# Nanobody Mutants Against a HicB-like Antitoxin: Worked Problems

The target is a HicB-like antitoxin of a bacterial toxin-antitoxin system, from Paracoccaceae.

Target sequence: MEYIYSVLIDKNSGSWTARCPAMEEFGARTGGETKEEALTHLHGILLMILLDLEEKELAIPTDKMVLNGAKITINTGTE

Starting nanobody, numbered sequentially along the chain: QVQLQESGGGLVQAGGSLRLSCAASGRTDSINRMGWFRQAPGKEREFVAAIWVDDGYSNYADSVKGRFTISRDNAKNTVYLQMNSLKPEDTAVYYCAAVQSDLVIRKRAYWGQGTQVTVSS

Structure prediction before any mutation:
Amino acid sequence: MEYIYSVLIDKNSGSWTARCPAMEEFGARTGGETKEEALTHLHGILLMILLDLEEKELAIPTDKMVLNGAKITINTGTE
Amino acid sequence: QVQLQESGGGLVQAGGSLRLSCAASGRTDSINRMGWFRQAPGKEREFVAAIWVDDGYSNYADSVKGRFTISRDNAKNTVYLQMNSLKPEDTAVYYCAAVQSDLVIRKRAYWGQGTQVTVSS
């Protein structure tokens, strides 16, 4: 399945943070030395969480839209 | 197929430490992330920590940050979770997870059987 979430990206103290508000309670906040690294790591965490939720047939969090945020697409490959 | 085997769980007093291990076997060459989830009695399974195989990046849930450390043995497809300053709320069954990702093949997560960690006050 394909999931689309809003993300926020910030630079703090010389590093980058990427977070997904819809899934932050599940650990969807990551870092990196570049914006791209932080987003790559966030994609990986979101994928792990979504695969777990799909396997357990639990509710998938609804996107929390953010002003001036970016979007991230996660494809689990399941139908 | 990927098989995951956890070890190292047990009973420990609050403030103590435990080290969990998870060995991956089978078709391990496409594993790109490994990590730990936990499930406390009456709660949903929750993310604890993950490590990326290629760059070694580690990520933690806020509740364990600063107390738990995930690491990987490059030669053995084994990840470890060092748990320090344990609290009763860390009591749970801990599950190892591995994500196998190939652009040609459907992404898949594998789960271990779980290992019980009990922290007494």

Both the structures and the outcomes below are computed, resting on a model's own scoring of the interface; nothing here has been measured.

## CDR2 and CDR1 over the target's H41 helix

Problem 1. The starting design carries W52 and D54 in CDR2. What happens to the complex in the double mutant W52N, D54S?

Prediction: the mutant is predicted to stabilize the complex, by a plain margin, and it becomes the working design. W52 packs on H41, G44 and I45 of the target, all on one helix, whereas N52 only grazes H41. Position 54 has no steady target contact before or after. The binder's R33 also stops packing on the target's M48. The contacts therefore shrink, and they do not explain the gain; nor can it be assigned to either mutation alone.

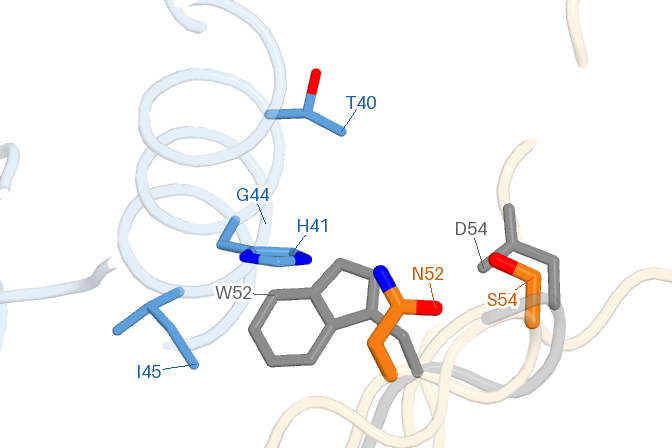
Close-up of W52N and D54S, with the old side chains gray, the new ones orange and the target's T40, H41, G44 and I45 blue. These views use one predicted model apiece and draw its polar contacts as dashes; the text follows the consensus of the predictions, so the two can differ.

Problem 2. The next mutant combines R33Y in CDR1 with Y57W in CDR2. Does a change of ring at 57, alongside a new ring at 33, help or hurt?

Prediction: this pair is predicted to destabilize the complex strongly, so the working design stays as it is. Y33 keeps what R33 has, a side-chain H-bond to the backbone of the target's T40 and packing on G44. At 57 there is a difference. Y57 packs on the target's T30, G31 and H41 and H-bonds to the backbone of G31; W57 keeps the packing and adds G32, but loses the H-bond. That loss is a likely contributor, although R33Y is not tested separately.

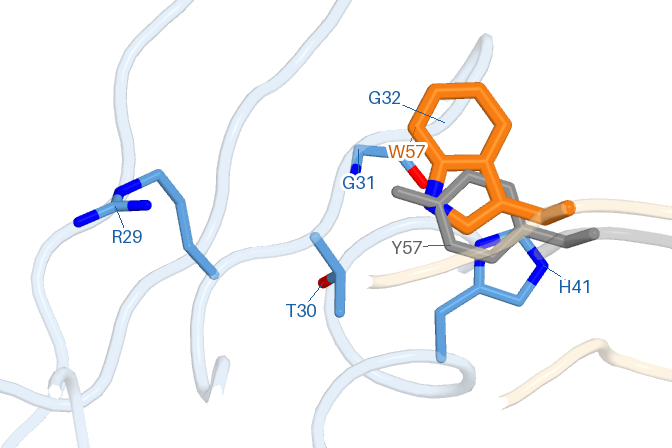
Close-up of Y57W, with the target's R29, T30, G31, G32 and H41.

## Where CDR1 and CDR3 meet M48

Problem 3. G35 lies in CDR1 and V99 in CDR3. How does the complex respond to G35L together with V99E?

Prediction: the mutant is expected to destabilize the complex by a large margin, and it is not carried forward. In the working design, G35 just reaches the target's M48, while V99 packs on M48 and L51. The model cannot settle the mutant into a reliable position, so there are no new contacts to read. A plausible reason is that glutamate brings a charge to a spot where valine meets apolar side chains. The added bulk of L35 could matter too, and the pair does not separate the two.

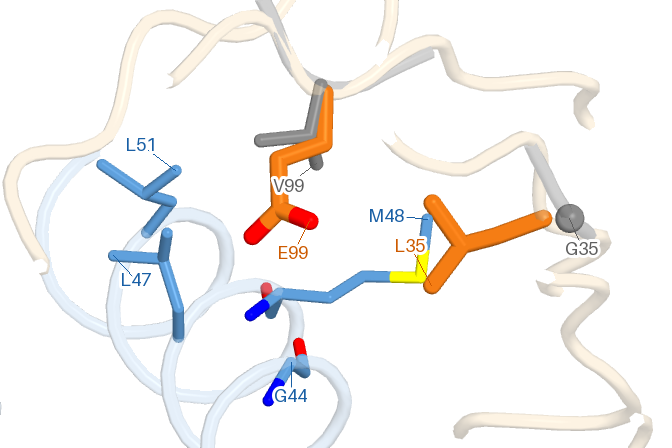
Close-up of G35L and V99E laid onto the earlier design's pose, with the target's G44, L47, M48 and L51.

## CDR2 beside the target's strand

Problem 4. Two arginines arrive at once: Y57R in CDR2 and A109R in CDR3. Can they improve on tyrosine and alanine?

Prediction: they are predicted to destabilize the complex, and strongly; the working design is kept. This happens despite some apparent gains. R57 retains the H-bond to the backbone of the target's G31, still packs on G31 and H41, and adds an H-bond to H41, but it no longer packs on T30. R109 goes beyond A109's packing on L51 to reach D52 and E55, with a salt bridge to E55. Elsewhere, the binder's A50 loses its packing on M48. The missing aromatic ring at 57 may be part of the cost, but the contacts leave much of this result unexplained.

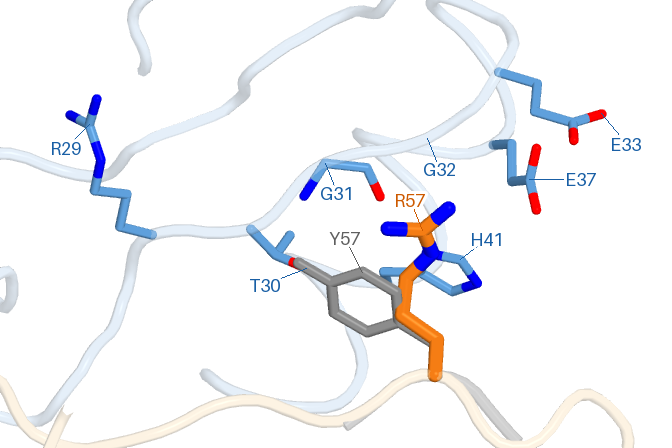
Close-up of Y57R, with target residues including T30, G31, E37 and H41.

Problem 5. What follows from N59L in CDR2 combined with A97Y in CDR3?

Prediction: a large destabilization of the complex is predicted, and neither mutation is kept. N59 uses its side chain to H-bond to the backbone of the target's G27, and it also packs on I45. A97 makes only slight contact with M48. The model finds no dependable placement for the mutant, so the fate of these contacts is unknown. Leucine's side chain cannot form the H-bond that asparagine makes, which probably counts against it, though the much larger Y97 may be just as responsible.

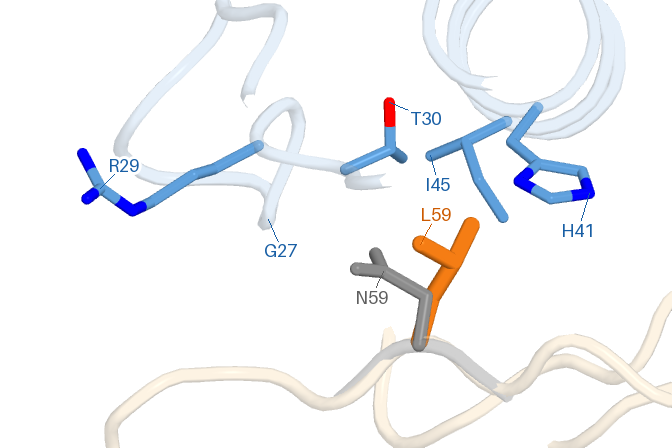
Close-up of N59L laid onto the earlier design's pose, with the target's G27, R29, T30, H41 and I45.

Problem 6. D55 sits close to the target's E37, a residue of like charge. Does removing that charge with D55Y, while also making Y57Q, pay off?

Prediction: no; the mutant is predicted to destabilize the complex strongly, and the working design stands. D55 also H-bonds to the target's H41 and packs on it, so the residue has a favorable partner as well as an unfavorable neighbor. Y57 contributes its packing on T30, G31 and H41 and its H-bond to the backbone of G31. The modelled mutant has no trustworthy pose. Glutamine is polar but not aromatic, so it probably cannot replace the tyrosine ring; how much D55Y adds to the damage is unclear.

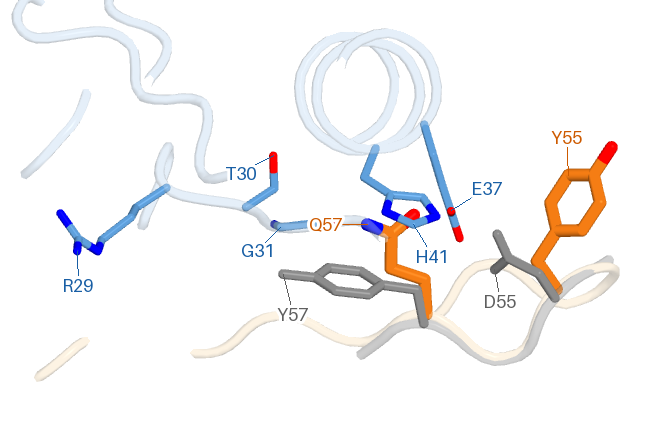
Close-up of D55Y and Y57Q laid onto the earlier design's pose, with the target's R29, T30, G31, E37 and H41.

## CDR1, CDR3 and the helix from G44 to E55

Problem 7. In CDR1, R33N shortens a side chain; in CDR3, A109L lengthens one. What is the joint effect?

Prediction: the pair is predicted to stabilize the complex, again plainly, and both mutations enter the working design. N33 gives up the H-bond that R33 makes to the backbone of the target's T40, but it packs on M48 as well as G44. L109 still packs on L51 and now reaches D52. Around them, the binder's R45 gains a backbone H-bond to K56, and F47 gains packing on F26 and I49. Leucine's larger apolar surface beside L51 is a reasonable source of some of the gain, but the two mutations are not isolated.

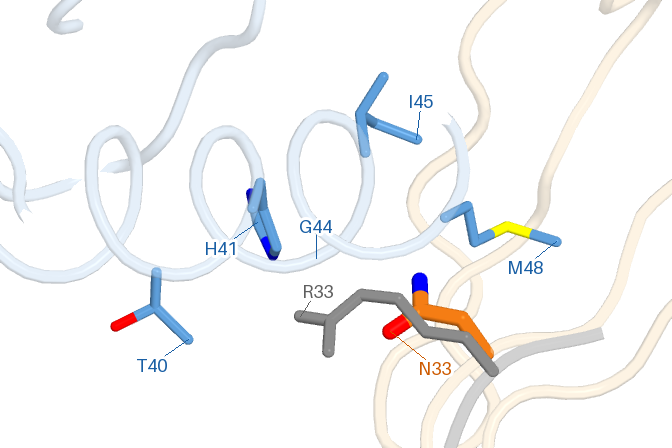
Close-up of R33N, with the target's T40, H41, G44, I45 and M48.

Problem 8. V53W in CDR2 and D102L in CDR3 both swap in a large apolar side chain. Does the complex notice?

Prediction: hardly; stability is predicted to stay about the same, and the working design is unchanged. Neither V53 nor D102 holds a steady target contact, and neither do W53 and L102. Side chains that do not meet the target have little direct means of changing the interface, which probably accounts for the result.

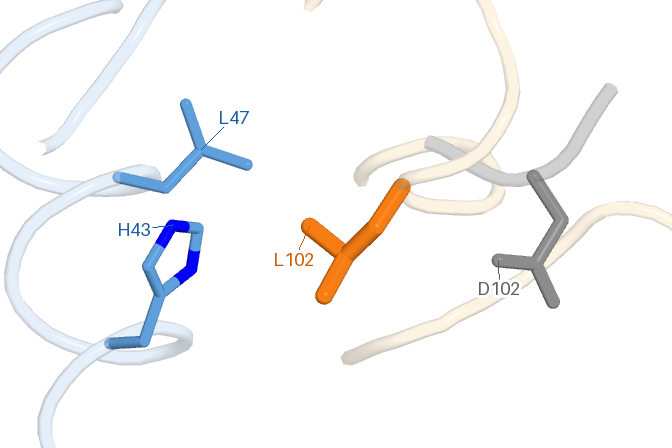
Close-up of D102L, with the target's H43 and L47.

Problem 9. What do two conservative mutations do, M34V in CDR1 and S101T in CDR3?

Prediction: the complex is predicted to be neither stabilized nor destabilized to any real extent, and the mutant is set aside. M34 lies at the edge of contact with the target's M48, and V34 does the same. S101 brushes L47, a contact T101 does not keep. With so little touching the target at either position, a small response is unsurprising.

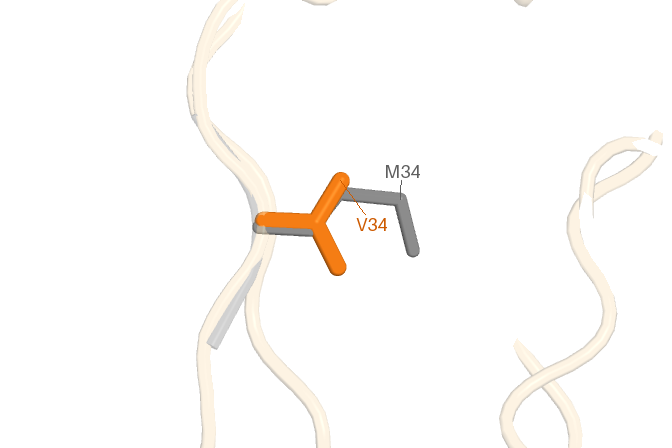
Close-up of M34V, where no target residue is close enough to be drawn.

Problem 10. Now N33V in CDR1 is paired with V99T in CDR3. Does it matter that one position becomes less polar and the other more so?

Prediction: the computed stability is about level with that of the working design, which is retained. V33 packs on the target's G44 and M48 exactly as N33 does. T99 keeps V99's packing on M48 but drops L47, and the binder's F47 no longer packs on I49. Threonine is close to valine in size, which may be why position 99 accepts it.

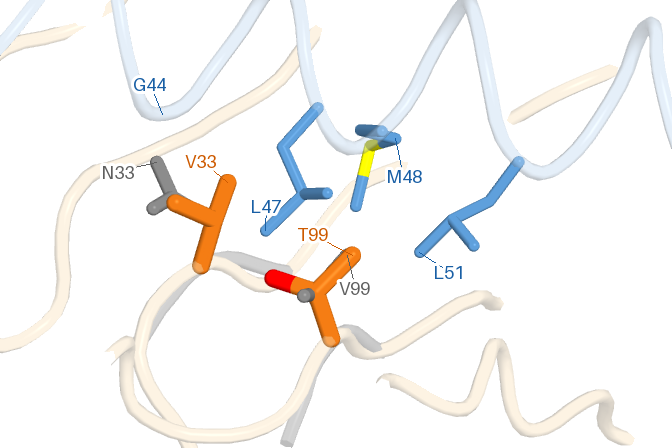
Close-up of N33V and V99T, with the target's G44, L47, M48 and L51.

Problem 11. D55G strips a CDR2 side chain, and L109E puts a charge into CDR3. What is the result?

Prediction: the mutant is predicted to destabilize the complex to a large degree, and it is dropped. D55 H-bonds to the target's H41 and packs on it, despite the nearby like charge of E37. L109 packs on L51 and D52. No reliable pose emerges for the mutant. Glutamate would put a negative charge where leucine packs beside the negative D52, a likely problem, while G55 has no side chain with which to hold H41. The shares of the two cannot be told apart.

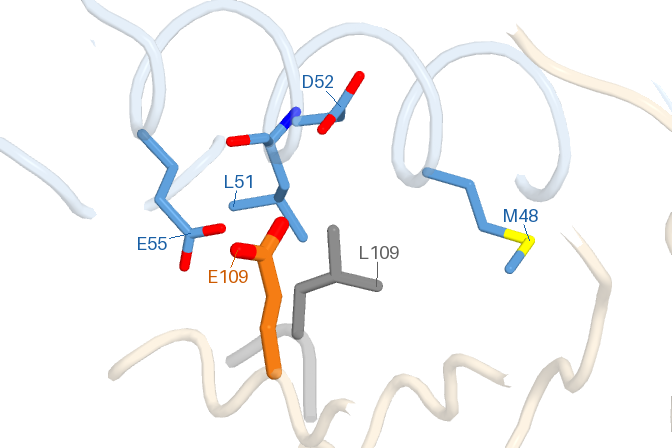
Close-up of L109E laid onto the earlier design's pose, with the target's M48, L51, D52 and E55.

## CDR2 and CDR1 revisited

Problem 12. N52F returns an aromatic ring to CDR2, together with M34V in CDR1. Does the ring's wider reach count?

Prediction: the complex is predicted to hold at about the same stability, so the working design remains. N52 packs on the target's H41 alone, while F52 packs on H41, G44 and I45. V34 matches M34's marginal contact with M48. The binder's F47 gains packing on G27, but N59 loses its H-bond to the backbone of R29. These gains and losses may roughly cancel.

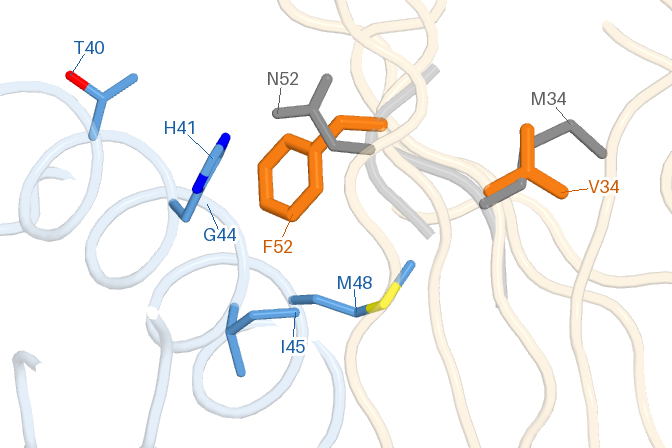
Close-up of M34V and N52F, with the target's T40, H41, G44, I45 and M48.

Problem 13. N33V appears again, this time with D102L in CDR3. Is the outcome any different?

Prediction: no appreciable shift in stability is predicted, and the mutant is not adopted. V33 again packs on G44 and M48 as N33 does, and position 102 stays clear of steady target contact. Yet the binder's K107 loses both its side-chain H-bond to the backbone of the target's N75 and its backbone-to-backbone H-bond with T76. The contacts do not show why that loss costs so little.

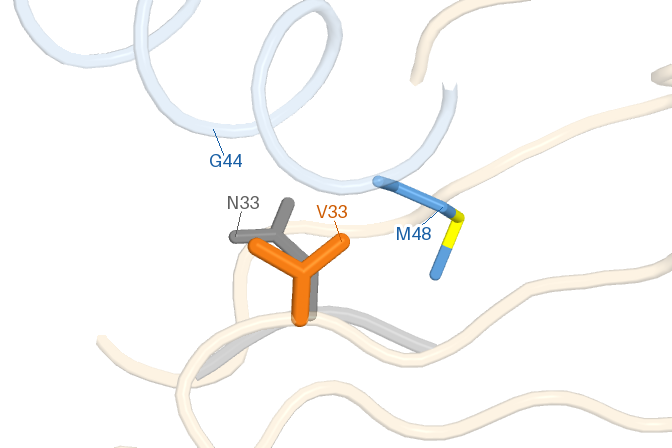
Close-up of N33V, with the target's G44 and M48.

Problem 14. Y57F removes only a hydroxyl from CDR2, while G35P changes CDR1. How does this pair fare?

Prediction: it is predicted to destabilize the complex strongly, and the working design is kept. F57 packs on the target's G31 and H41 but loses T30 and the H-bond to the backbone of G31, which phenylalanine's side chain cannot make. P35 packs on M48, where G35 only skims it. N59 gains an H-bond to T30, but F47 loses its packing on F26 and I49, and N52 loses H41. The missing hydroxyl is a probable factor; G35P may be another.

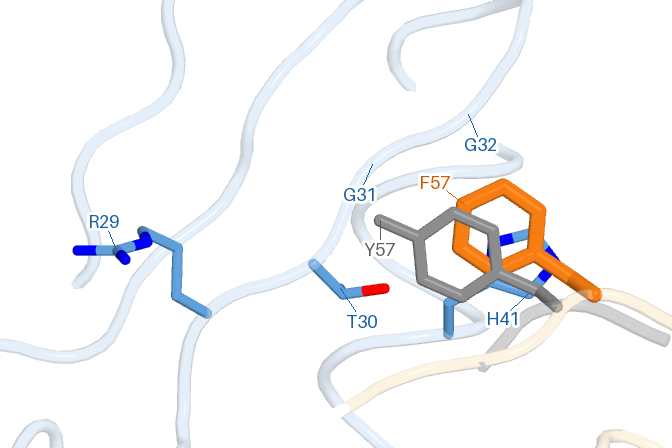
Close-up of Y57F, with the target's R29, T30, G31, G32 and H41.

Problem 15. Y57F is tried with a different partner, D55A, also in CDR2. What now?

Prediction: once more the complex is predicted to be strongly destabilized, and neither mutation is carried forward. F57 this time keeps all of tyrosine's packing, on T30, G31 and H41, but not the H-bond to the backbone of G31. A55 still packs on H41 without the H-bond that D55 makes, even though the like charge near E37 is gone. N33 loses M48 and F47 loses I49, while R106 gains packing on T78. The two lost H-bonds offer a sensible explanation, without showing which matters more.

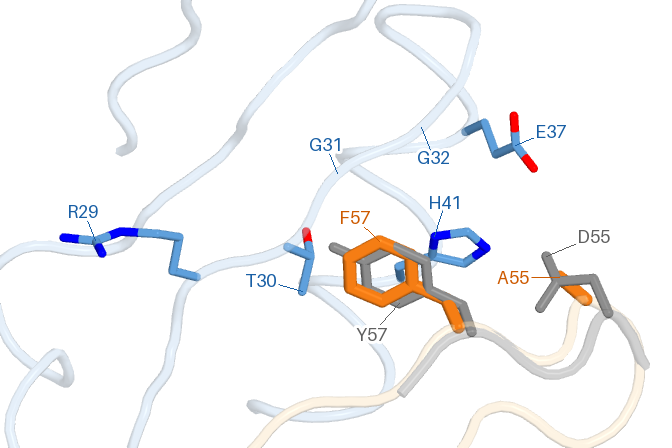
Close-up of D55A and Y57F, with target residues including T30, G31, E37 and H41.

## CDR3 between L47 and T76

Problem 16. V99F enlarges one CDR3 side chain, and K107I removes the charge from another. Does the complex gain?

Prediction: it does not; the mutant is predicted to destabilize the complex by a large margin. V99 packs on the target's L47 and M48. K107 packs on L47, L51 and T76, H-bonds through its side chain to the backbone of N75, and shares a backbone-to-backbone H-bond with T76. The mutant has no dependable pose. Phenylalanine may simply be too large for valine's place, though K107I could equally be at fault.

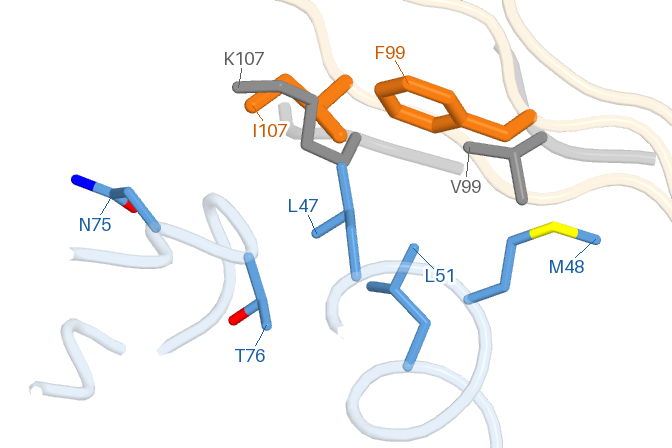
Close-up of V99F and K107I, with the target's L47, M48, L51, N75 and T76.

## What this target wants from a binder

The best design overall is the one carrying W52N, D54S, R33N and A109L, predicted to be far more stable in complex than the starting design.

Final design: QVQLQESGGGLVQAGGSLRLSCAASGRTDSINNMGWFRQAPGKEREFVAAINVSDGYSNYADSVKGRFTISRDNAKNTVYLQMNSLKPEDTAVYYCAAVQSDLVIRKRLYWGQGTQVTVSS

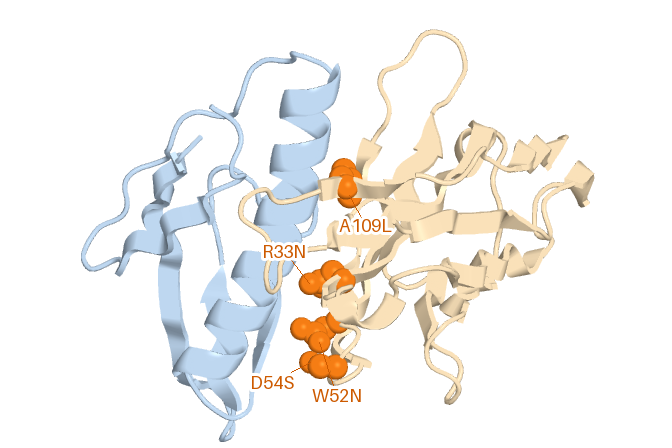
The whole final complex, with the target pale blue, the binder pale orange and the side chains that differ from the start as orange spheres.

The predictions favor a tyrosine at 57, where an aromatic ring packs on T30, G31 and H41 and the side chain H-bonds to the backbone of G31. Tryptophan, arginine, glutamine and phenylalanine all fare far worse there, though always beside a second mutation. Next to it, D55 appears worth keeping for its H-bond to H41, despite the like charge of E37; tyrosine, glycine and alanine all accompany large losses, again in pairs. N59 looks best left polar, on the evidence of one double mutant.

Against the helix, position 109 seems to want a medium-sized apolar side chain beside L51: leucine is part of a gain, while arginine and glutamate each come with a large loss. Position 99 accepts valine or threonine, and the predictions advise against a charge or a large ring there, with the usual doubt about partners. Position 33 is tolerant, since asparagine and valine perform alike, and so is 52, where asparagine and phenylalanine do. G35 is safest left as glycine, because both replacements fall in strongly destabilized pairs.

Positions 34, 53, 101 and 102 offer little leverage in the mutations tried. The framework residue R45, with its salt bridges to D52 and E55, and W111, which H-bonds to E55, look valuable from their contacts, but no mutation tests them.